Interviewer: The target is bacterial aminodeoxychorismate/anthranilate synthase component II.

Target sequence: MPKKLLLIDNYDSFTYNLVQYFQALGLAVTVKRNDEITLAEAVDFLPDFLVFSPGPGTVENPDDIGVGPALFNAFRGKIPILGVCLGHQMMGHIFGGKIIKIEPQHGKRWPMKVLDKSGLFKDFNDTFEGMRYHSMVVEPGSFDEALKVTAVTDDGHQHIMAFEKPDEKLFAVQFHPESIGTKEGLKILENFIKS

Starting minibinder sequence: MTSKEEFKETITRDMERQGADDDFKEIIRDLIDDDDFVDDLLELMRRHYPLYFNYAAIEDLLFFFEEADDKEEVRELVREYQ

A model of the two together, with the target as the first chain:
């Protein structure tokens, strides 16, 4: 039986690009919108992986992230969790991080600097390109030091682009690994499922 | 399954829906009239979206091309990302 991935869709336009990458990696992917599954139903589903999608909302509006925080808290430390874009921001926020506005990026390929190669970026060069579709980031230094920043923008801003907490198998990226503009995106997702 | 005509139609519709600028639309329209380019582009798409094409895949592709200034840059992106 293939391993089961529960993907929580935050009403994102690109959700099925992310879905098909995980399917291509051999997973059984179940998609539920953040207001279409309860905590009890997710626990009874017994996923092997949990993923939080991108989305148009903000973490400061509970309706925009729905059941996300409850699921995160129930599964952290038990199974690998990946947050993408809005999901990255939600996870950063749960760890006390402040979400701040930046110059909007509307589908821009951007150089990323890898700060740690033990998790998502195993076997990566020191830099790679990632596709950005966001106007907010987690403010550096605003969250629990247990989260390790593993990638930033390769520029003077050094915006956080990824963080990890390996002892709980928590991984999060601000950029879009499911985009054609993130050339190594499938490798990132492969590293996640092998973590 | 996506045929060449269905693919061209979807790209054209999505450019209009996204409100892409006229210069960009002209570049893409000229390129999709070239069947060899469309073959190359479909090969790229199958590599990056191996199970199915949908509107999310096309929308991502169009944003990917928006940084290109002319047809040759788009052709180079298609070749580079194979």
């Amino acid at each position: 039986m293939p391993k089961k991935l529960l993907l929580i869709d935050n009403y994102d336009s690109f959700t099925y690009n992310l879905v098909q990458y995980f399917q291509a990696l051999g997973l059984a992917v179940t998609v539920k919108r953040n207001d279409e599954i309860t905590l009890a139903e997710a626990v009874d589903f017994l996923p092997d992986f949990l993923v939080f999608s991108p989305g148009p909302g903000t973490v400061e509006n509970p309706d925009d992230i729905g059941v996300g925080p409850a699921l995160f808290n129930a599964f952290r430390g038990k199974i690998p969790i990946l947050g993408v874009c809005l999901g990255h921001q939600m996870m950063g926020h749960i760890f006390g991080g402040k979400i701040i506005k930046i110059e909007p990026q509307h589908g821009k390929r951007w150089p990323m600097k890898v700060l740690d190669k033990s998790g998502l970026f195993k076997d990566f060069n020191d830099t790679f390109e990632g596709m950005r579709y966001h106007s907010m980031v987690v403010e550096p230094g605003s969250f629990d030091e247990a989260l390790k920043v593993t990638a930033v923008t390769d520029d003077g801003h050094q915006h956080i682009m990824a963080f990890e907490k390996p002892d709980e198998k928590l991984f999060a990226v601000q950029f879009h690994p499911e985009s054609i503009g993130t050339k190594e995106g499938l490798k990132i997702l492969e590293n996640f499922i092998k973590s | 399954m996506t045929s060449k005509e269905e693919f061209k139609e979807t790209i054209t519709r999505d450019m209009e829906r996204q409100g892409a600028d006229d210069d960009f639309k002209e570049i893409i329209r000229d390129l999709i009239d070239d069947d060899d380019f469309v073959d190359d582009l479909l090969e790229l798409m199958r590599r990056h979206y191996p199970l199915y094409f949908n509107y999310a895949a096309i929308e991502d592709l169009l944003f990917f091309f928006e940084e290109a200034d002319d047809k040759e840059e788009v052709r180079e992106l298609v070749r580079e990302y194979q």

Designer: All structures and outcomes here are computed predictions, untested by experiment.

Interviewer: Would you expect changing the binder's histidine 48 to tyrosine and tyrosine 49 to phenylalanine to help it engage the target?

Designer: Yes, it should help, and this candidate becomes the incumbent. Tyr48, in helix 3, gives up histidine's side-chain hydrogen bond to the target's Tyr21 but keeps the backbone one, and now reaches Lys183 as well as Ile180. Phe49, in the following loop, stays against the target's Asn17 and Gln20 and adds Ile180. Better nonpolar cover for that isoleucine may explain the gain, though neither edit is tested alone.

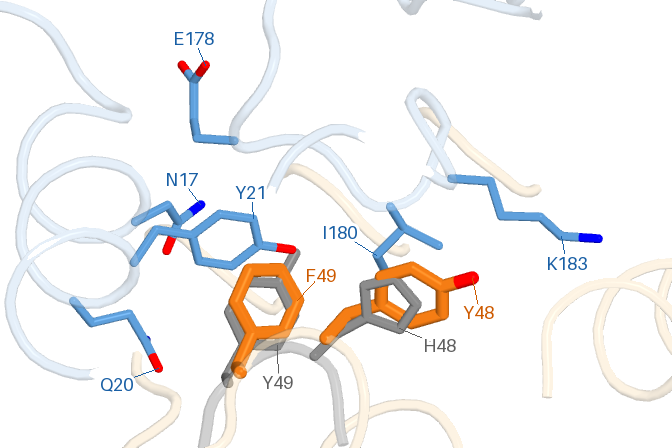
Histidine 48 to tyrosine and tyrosine 49 to phenylalanine near the target's Tyr21 and Ile180, with old side chains gray, new ones orange and target residues blue. In every panel, a dashed line is a polar contact in that particular model; the description keeps to bonds found in a majority of the models.

Interviewer: I'm worried that leucine 51 to valine, tyrosine 52 to alanine and aspartate 60 to lysine might wreck binding. Should I be?

Designer: Yes, binding is predicted to worsen sharply, with no reliable placement on the target. In the incumbent, loop residues Leu51 and Tyr52 hold the target's Gln20 and Gln23. Asp60, in helix 4, hydrogen bonds to the target's Tyr133, Ser179 and Ile180 backbone. Lysine cannot accept such bonds, but the smaller loop side chains could also be responsible.

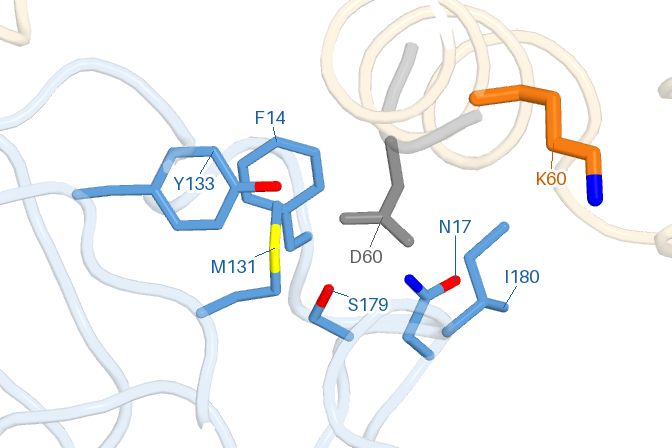
Aspartate 60 to lysine, with the target's Tyr133, Ser179 and Ile180.

Interviewer: Claim: phenylalanine 64 to tryptophan with glutamate 80 to glutamine beats the incumbent. Agree or disagree?

Designer: Disagree; it is predicted to bind far worse. Phe64, in helix 4, nestles against the target's Arg109, Met131, Ile180 and Gly181. Tryptophan loses Arg109, perhaps because its larger ring fits differently. In helix 5, Gln80 lacks the backbone hydrogen bond Glu80 makes with the target's Lys183, and neighboring Tyr81 lets go of the target's Glu129.

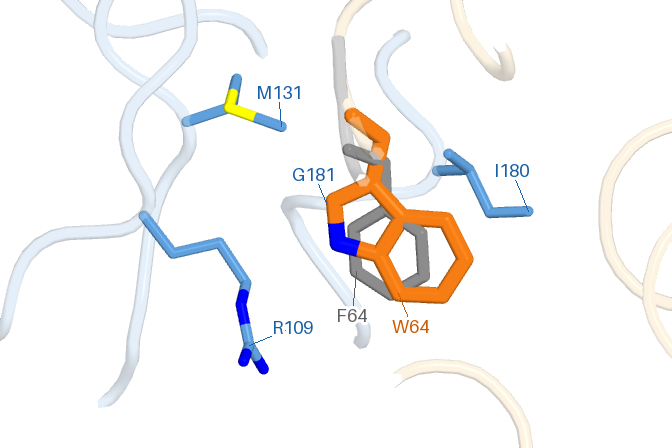
Phenylalanine 64 to tryptophan, with the target's Arg109, Met131, Ile180 and Gly181.

Interviewer: Would you expect alanine 56 to lysine and glutamate 80 to arginine to help?

Designer: No, they should greatly hinder engagement. Lys56 only grazes the target's Ser13 and Phe14, and the backbone hydrogen bonds from binder positions 56 and 57 to the target's Asn17 disappear. A long side chain may keep this end of helix 4 from settling close. Arg80 also puts positive charge beside the target's Arg109, which probably repels it.

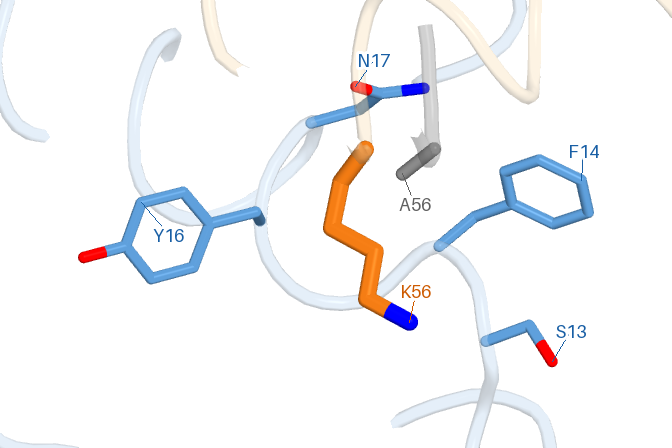
Alanine 56 to lysine, with the target's Ser13, Phe14 and Asn17.

Interviewer: Should I worry about proline 50 to valine and phenylalanine 64 to tyrosine?

Designer: Yes, predicted binding falls steeply, and no convincing complex emerges. Pro50 only brushes the target's Gln20 and Ala24, but its rigidity may shape the binder's loop. Tyrosine adds a hydroxyl near the target's Met131 and Ile180, where it may lack room or a partner. Either could be costly.

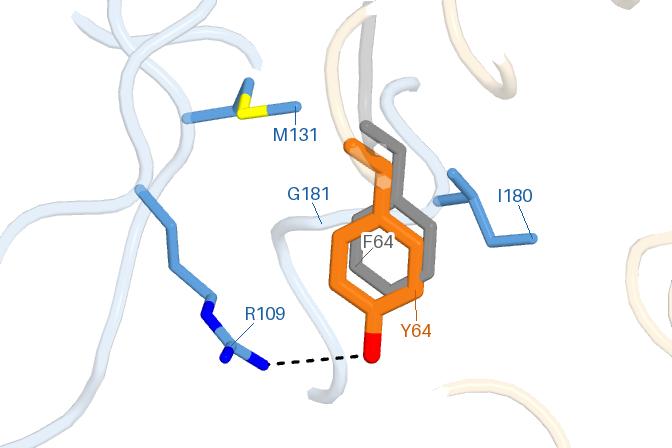
Phenylalanine 64 to tyrosine, with the target's Arg109, Met131 and Ile180.

Interviewer: Claim: alanine 57 to leucine with tyrosine 81 to phenylalanine makes a better binder. Agree?

Designer: Disagree; the prediction is far worse, leaving the binder's position uncertain. Ala57's backbone bonds to the target's Asn17, an approach leucine might crowd. Tyr81 rests on the target's Ile180 and Lys183 and hydrogen bonds to Arg109 and Glu129. Phenylalanine keeps the ring but lacks the hydroxyl for such bonding.

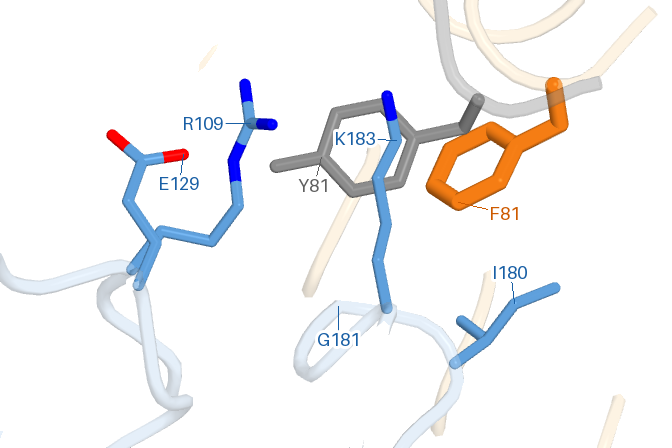
Tyrosine 81 to phenylalanine, with the target's Arg109, Glu129 and Lys183.

Interviewer: Would leucine 51 to serine and phenylalanine 64 to glutamine help engagement?

Designer: No, they should hinder it severely, and no dependable binding arrangement appears. Both replace hydrophobic side chains with polar ones. That probably sacrifices Leu51's packing against the target's Gln20 and Gln23, along with Phe64's cover over Met131 and Ile180.

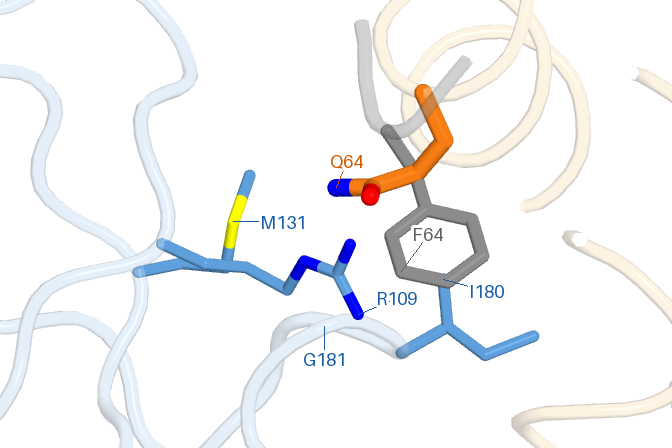
Phenylalanine 64 to glutamine, with the target's Met131, Ile180 and Gly181.

Interviewer: I'm worried about leucine 51 to tryptophan and phenylalanine 64 to leucine. Should I be?

Designer: Yes, binding is predicted to be much weaker. Trp51 merely skims the target's Gln20 and Gln23, while adjacent Tyr52 loses its hydrogen bonds to the target's Gln23 and Tyr16 backbone. Leu64 retains only the target's Arg109. Both replacements are hydrophobic, which suggests that shape matters too.

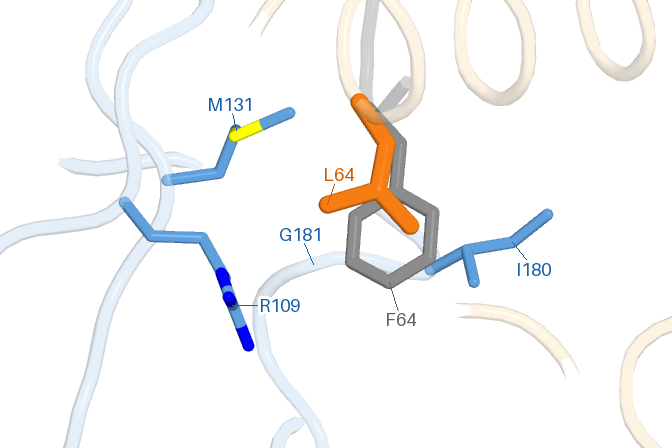
Phenylalanine 64 to leucine, with the target's Arg109, Met131 and Ile180.

Interviewer: Claim: phenylalanine 49 to histidine with tyrosine 81 to histidine improves on the incumbent. Agree or disagree?

Designer: Disagree; it should bind far worse. His49 keeps the target's Asn17 and Ile180 but loses Gln20. His81 touches only the target's Lys183, apparently too short to bridge Arg109 and Glu129. The binder's Asp60 also loses its hydrogen bond to the target's Tyr133.

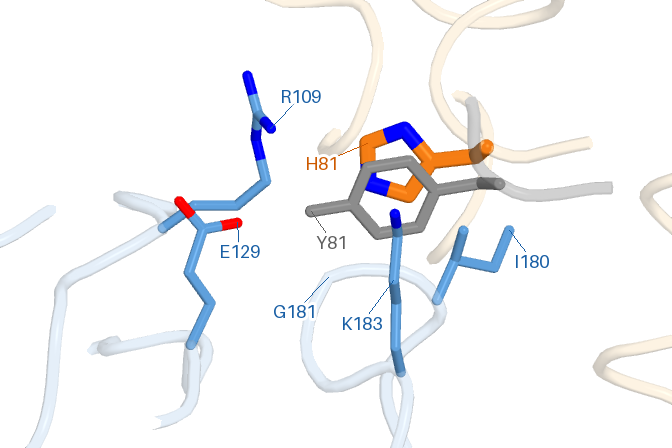
Tyrosine 81 to histidine, with the target's Arg109, Glu129 and Lys183.

Interviewer: Would you expect tyrosine 52 to phenylalanine, leucine 77 to phenylalanine and glutamate 80 to aspartate to help?

Designer: No, predicted engagement suffers badly. Phe52 lies against the target's Tyr16 and Gln20, but without the hydroxyl it loses the hydrogen bonds to Gln23 and the Tyr16 backbone. Binder position 77 hardly meets the target's Arg109 either way. Asp80 keeps its charge but has no lasting target contact, and Tyr81 loses the target's Glu129. The missing polar links plausibly contribute.

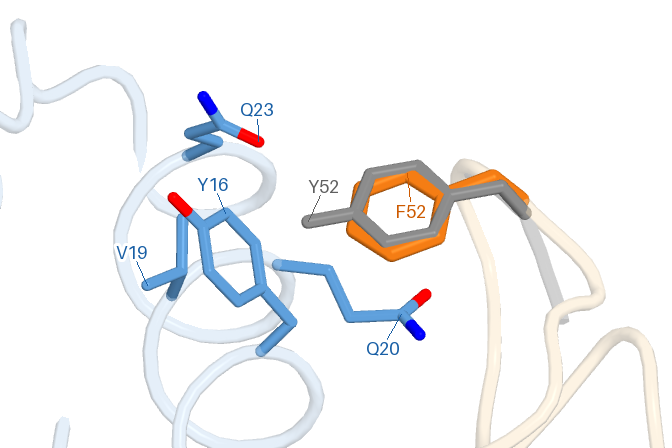
Tyrosine 52 to phenylalanine, with the target's Tyr16, Gln20 and Gln23.

Interviewer: Might leucine 51 to glycine and aspartate 60 to proline wreck binding?

Designer: Yes, a large loss is predicted, with no trustworthy docked structure. Glycine removes the side chain that lies against the target's Gln20 and Gln23. Proline removes the carboxylate that bonds to the target's Tyr133 and Ser179, and may distort helix 4 as well.

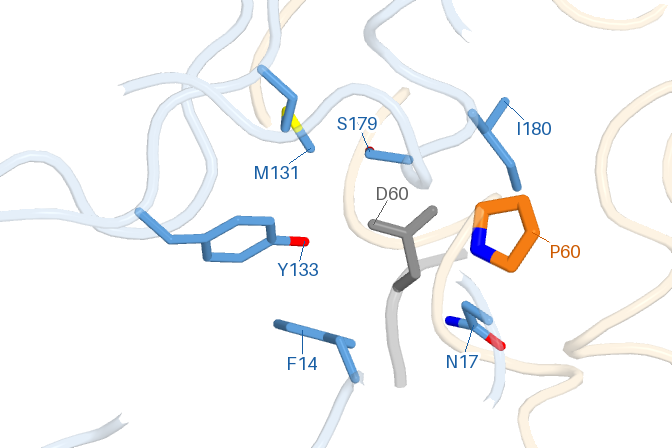
Aspartate 60 to proline, laid onto the incumbent's pose, with the target's Tyr133, Ser179 and Ile180.

Interviewer: Claim: alanine 56 to glycine with phenylalanine 63 to tyrosine is a better binder. Agree or disagree?

Designer: Agree, it is predicted to bind better and becomes the incumbent. The edited residues keep their partners: Gly56 bonds through its backbone to the target's Asn17, and Tyr63, in helix 4, rests against the target's Gly107 and Tyr133. Elsewhere, the binder's Tyr52 gains packing with the target's Tyr16, and the binder's Glu59 gains a hydrogen bond to the target's Ser13. Glycine may allow a snugger fit, but the contacts don't show which edit helps.

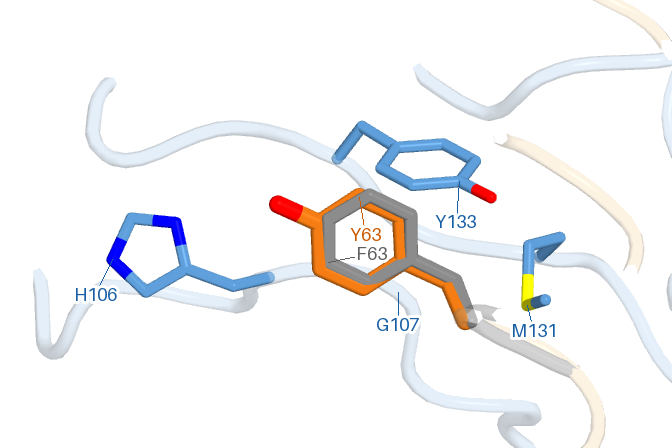
Phenylalanine 63 to tyrosine, with the target's His106, Gly107 and Tyr133.

Interviewer: Would alanine 57 to serine, phenylalanine 65 to leucine and glutamine 82 to methionine help?

Designer: Yes, they should, and all three carry into the new incumbent. Ser57 keeps the backbone hydrogen bond to the target's Asn17 and adds one through its hydroxyl, while the binder's Asn54 now bonds to Asn17 too. This may outweigh losing the Tyr52 packing just gained and a salt bridge from the binder's Glu67 to the target's Lys108. Binder positions 65 and 82 have no lasting target contact before or after, though they could act indirectly.

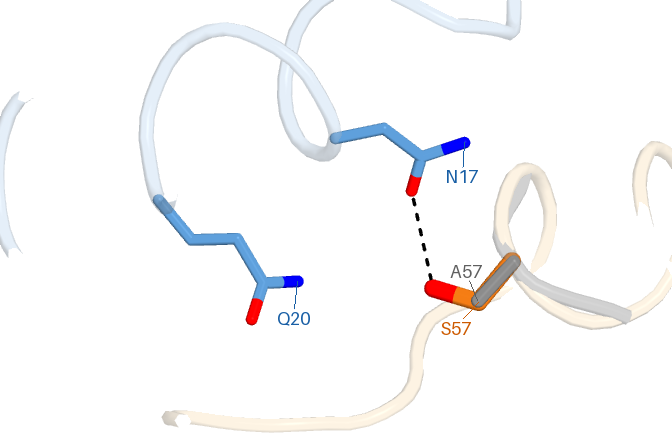
Alanine 57 to serine, with the target's Asn17 and Gln20.

Interviewer: Should I worry about phenylalanine 49 to tyrosine and phenylalanine 64 to isoleucine?

Designer: Yes, binding is predicted to worsen greatly. Tyr49 keeps the same target partners, but Ile64 holds only Met131 and Ile180, losing Arg109 and Gly181. The binder's Tyr81 also loses its bond to the target's Glu129. New salt bridges from the binder's Glu80 to the target's Arg109 and Lys183 apparently cannot compensate.

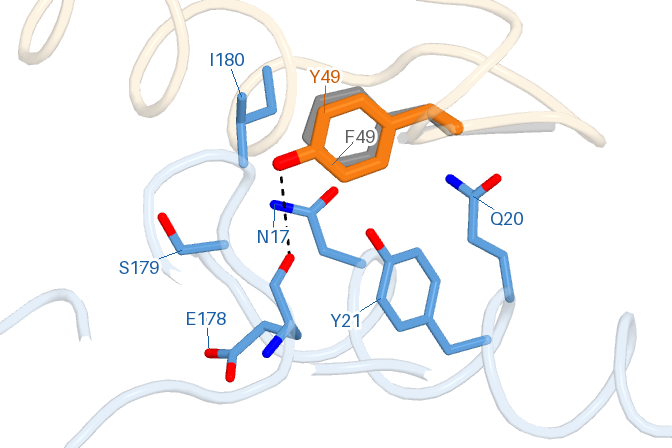
Phenylalanine 49 to tyrosine, with the target's Asn17, Gln20 and Ile180.

Interviewer: Claim: methionine 45 to glutamine with phenylalanine 64 to lysine beats the incumbent. Agree?

Designer: Disagree; predicted binding is far poorer, without a credible placement. Met45, in helix 3, has only glancing contact with the target's Ile180. Lys64 would bring charge onto a largely nonpolar patch beside the target's positive Arg109, making it the likelier cause, though unproven.

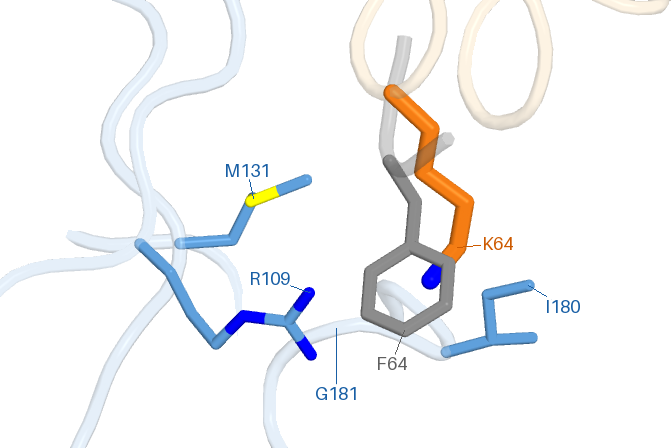
Phenylalanine 64 to lysine, with the target's Arg109, Met131 and Ile180.

Interviewer: Would you expect asparagine 54 to glutamine and serine 57 to leucine to help?

Designer: No, they should hinder engagement greatly. Gln54, in the loop, trades its hydrogen bond to the target's Asn17 for contact with Tyr16. Leu57 touches Asn17 without bonding to it. The binder's Gly56 also loses Asn17, and its Tyr55 and Glu59 lose the target's Ser13. The larger side chains seem to disrupt this close polar network.

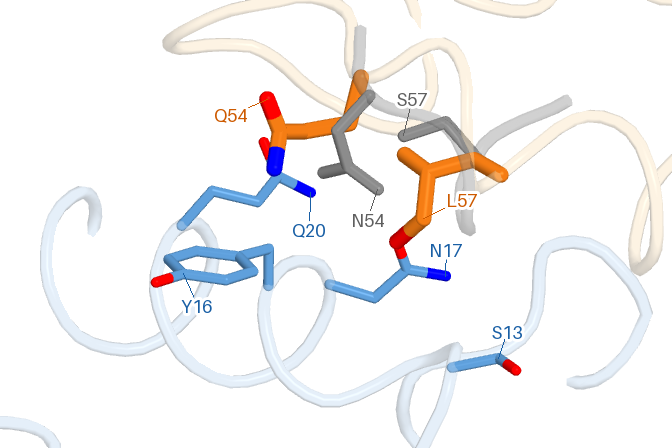
Asparagine 54 to glutamine and serine 57 to leucine, with the target's Ser13, Tyr16 and Asn17.

Interviewer: Which design is best overall?

Designer: The incumbent carrying Tyr48, Phe49, Gly56, Ser57, Tyr63, Leu65 and Met82. It is predicted to bind far better than the start, with a confidently modelled interface.

Final sequence: MTSKEEFKETITRDMERQGADDDFKEIIRDLIDDDDFVDDLLELMRRYFPLYFNYGSIEDLLYFLEEADDKEEVRELVREYM

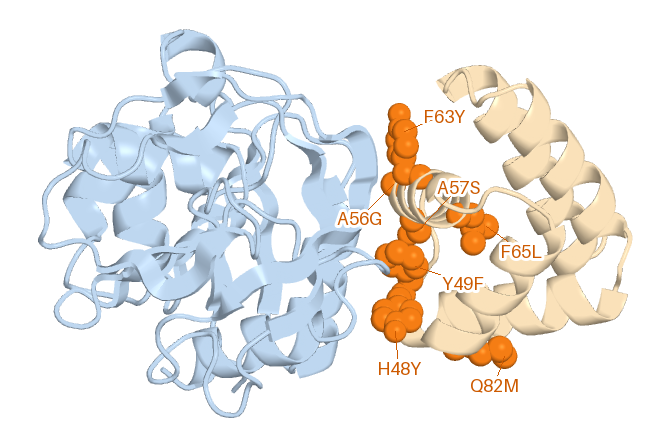
The final complex, with the target pale blue, the binder pale orange and side chains that differ from the start as orange spheres.

Interviewer: What does this target want from a binder?

Designer: Since the edits come in groups, single-position preferences are inferences. Around the target's Ile180, the predictions favor aromatic packing from binder Tyr48, Phe49 and Phe64. Every candidate replacing Phe64 fares far worse, whether the substitute is aromatic, aliphatic, polar or charged.

Along the target helix bearing Asn17, Gln20 and Gln23, they favor leucine at binder position 51, tyrosine with its hydroxyl at 52, asparagine at 54, and small residues at 56 and 57, best of those tried being glycine and serine.

They also favor binder Asp60 accepting hydrogen bonds from the target's Tyr133 and Ser179, with binder Tyr63 alongside. In helix 5, they favor keeping Glu80 near the target's positive charges and Tyr81 bridging its Arg109 and Glu129.

They argue against bulk near the target's Asn17, positive charge near its Arg109, and removing the binder's hydrogen-bonding groups at 52, 60 and 81.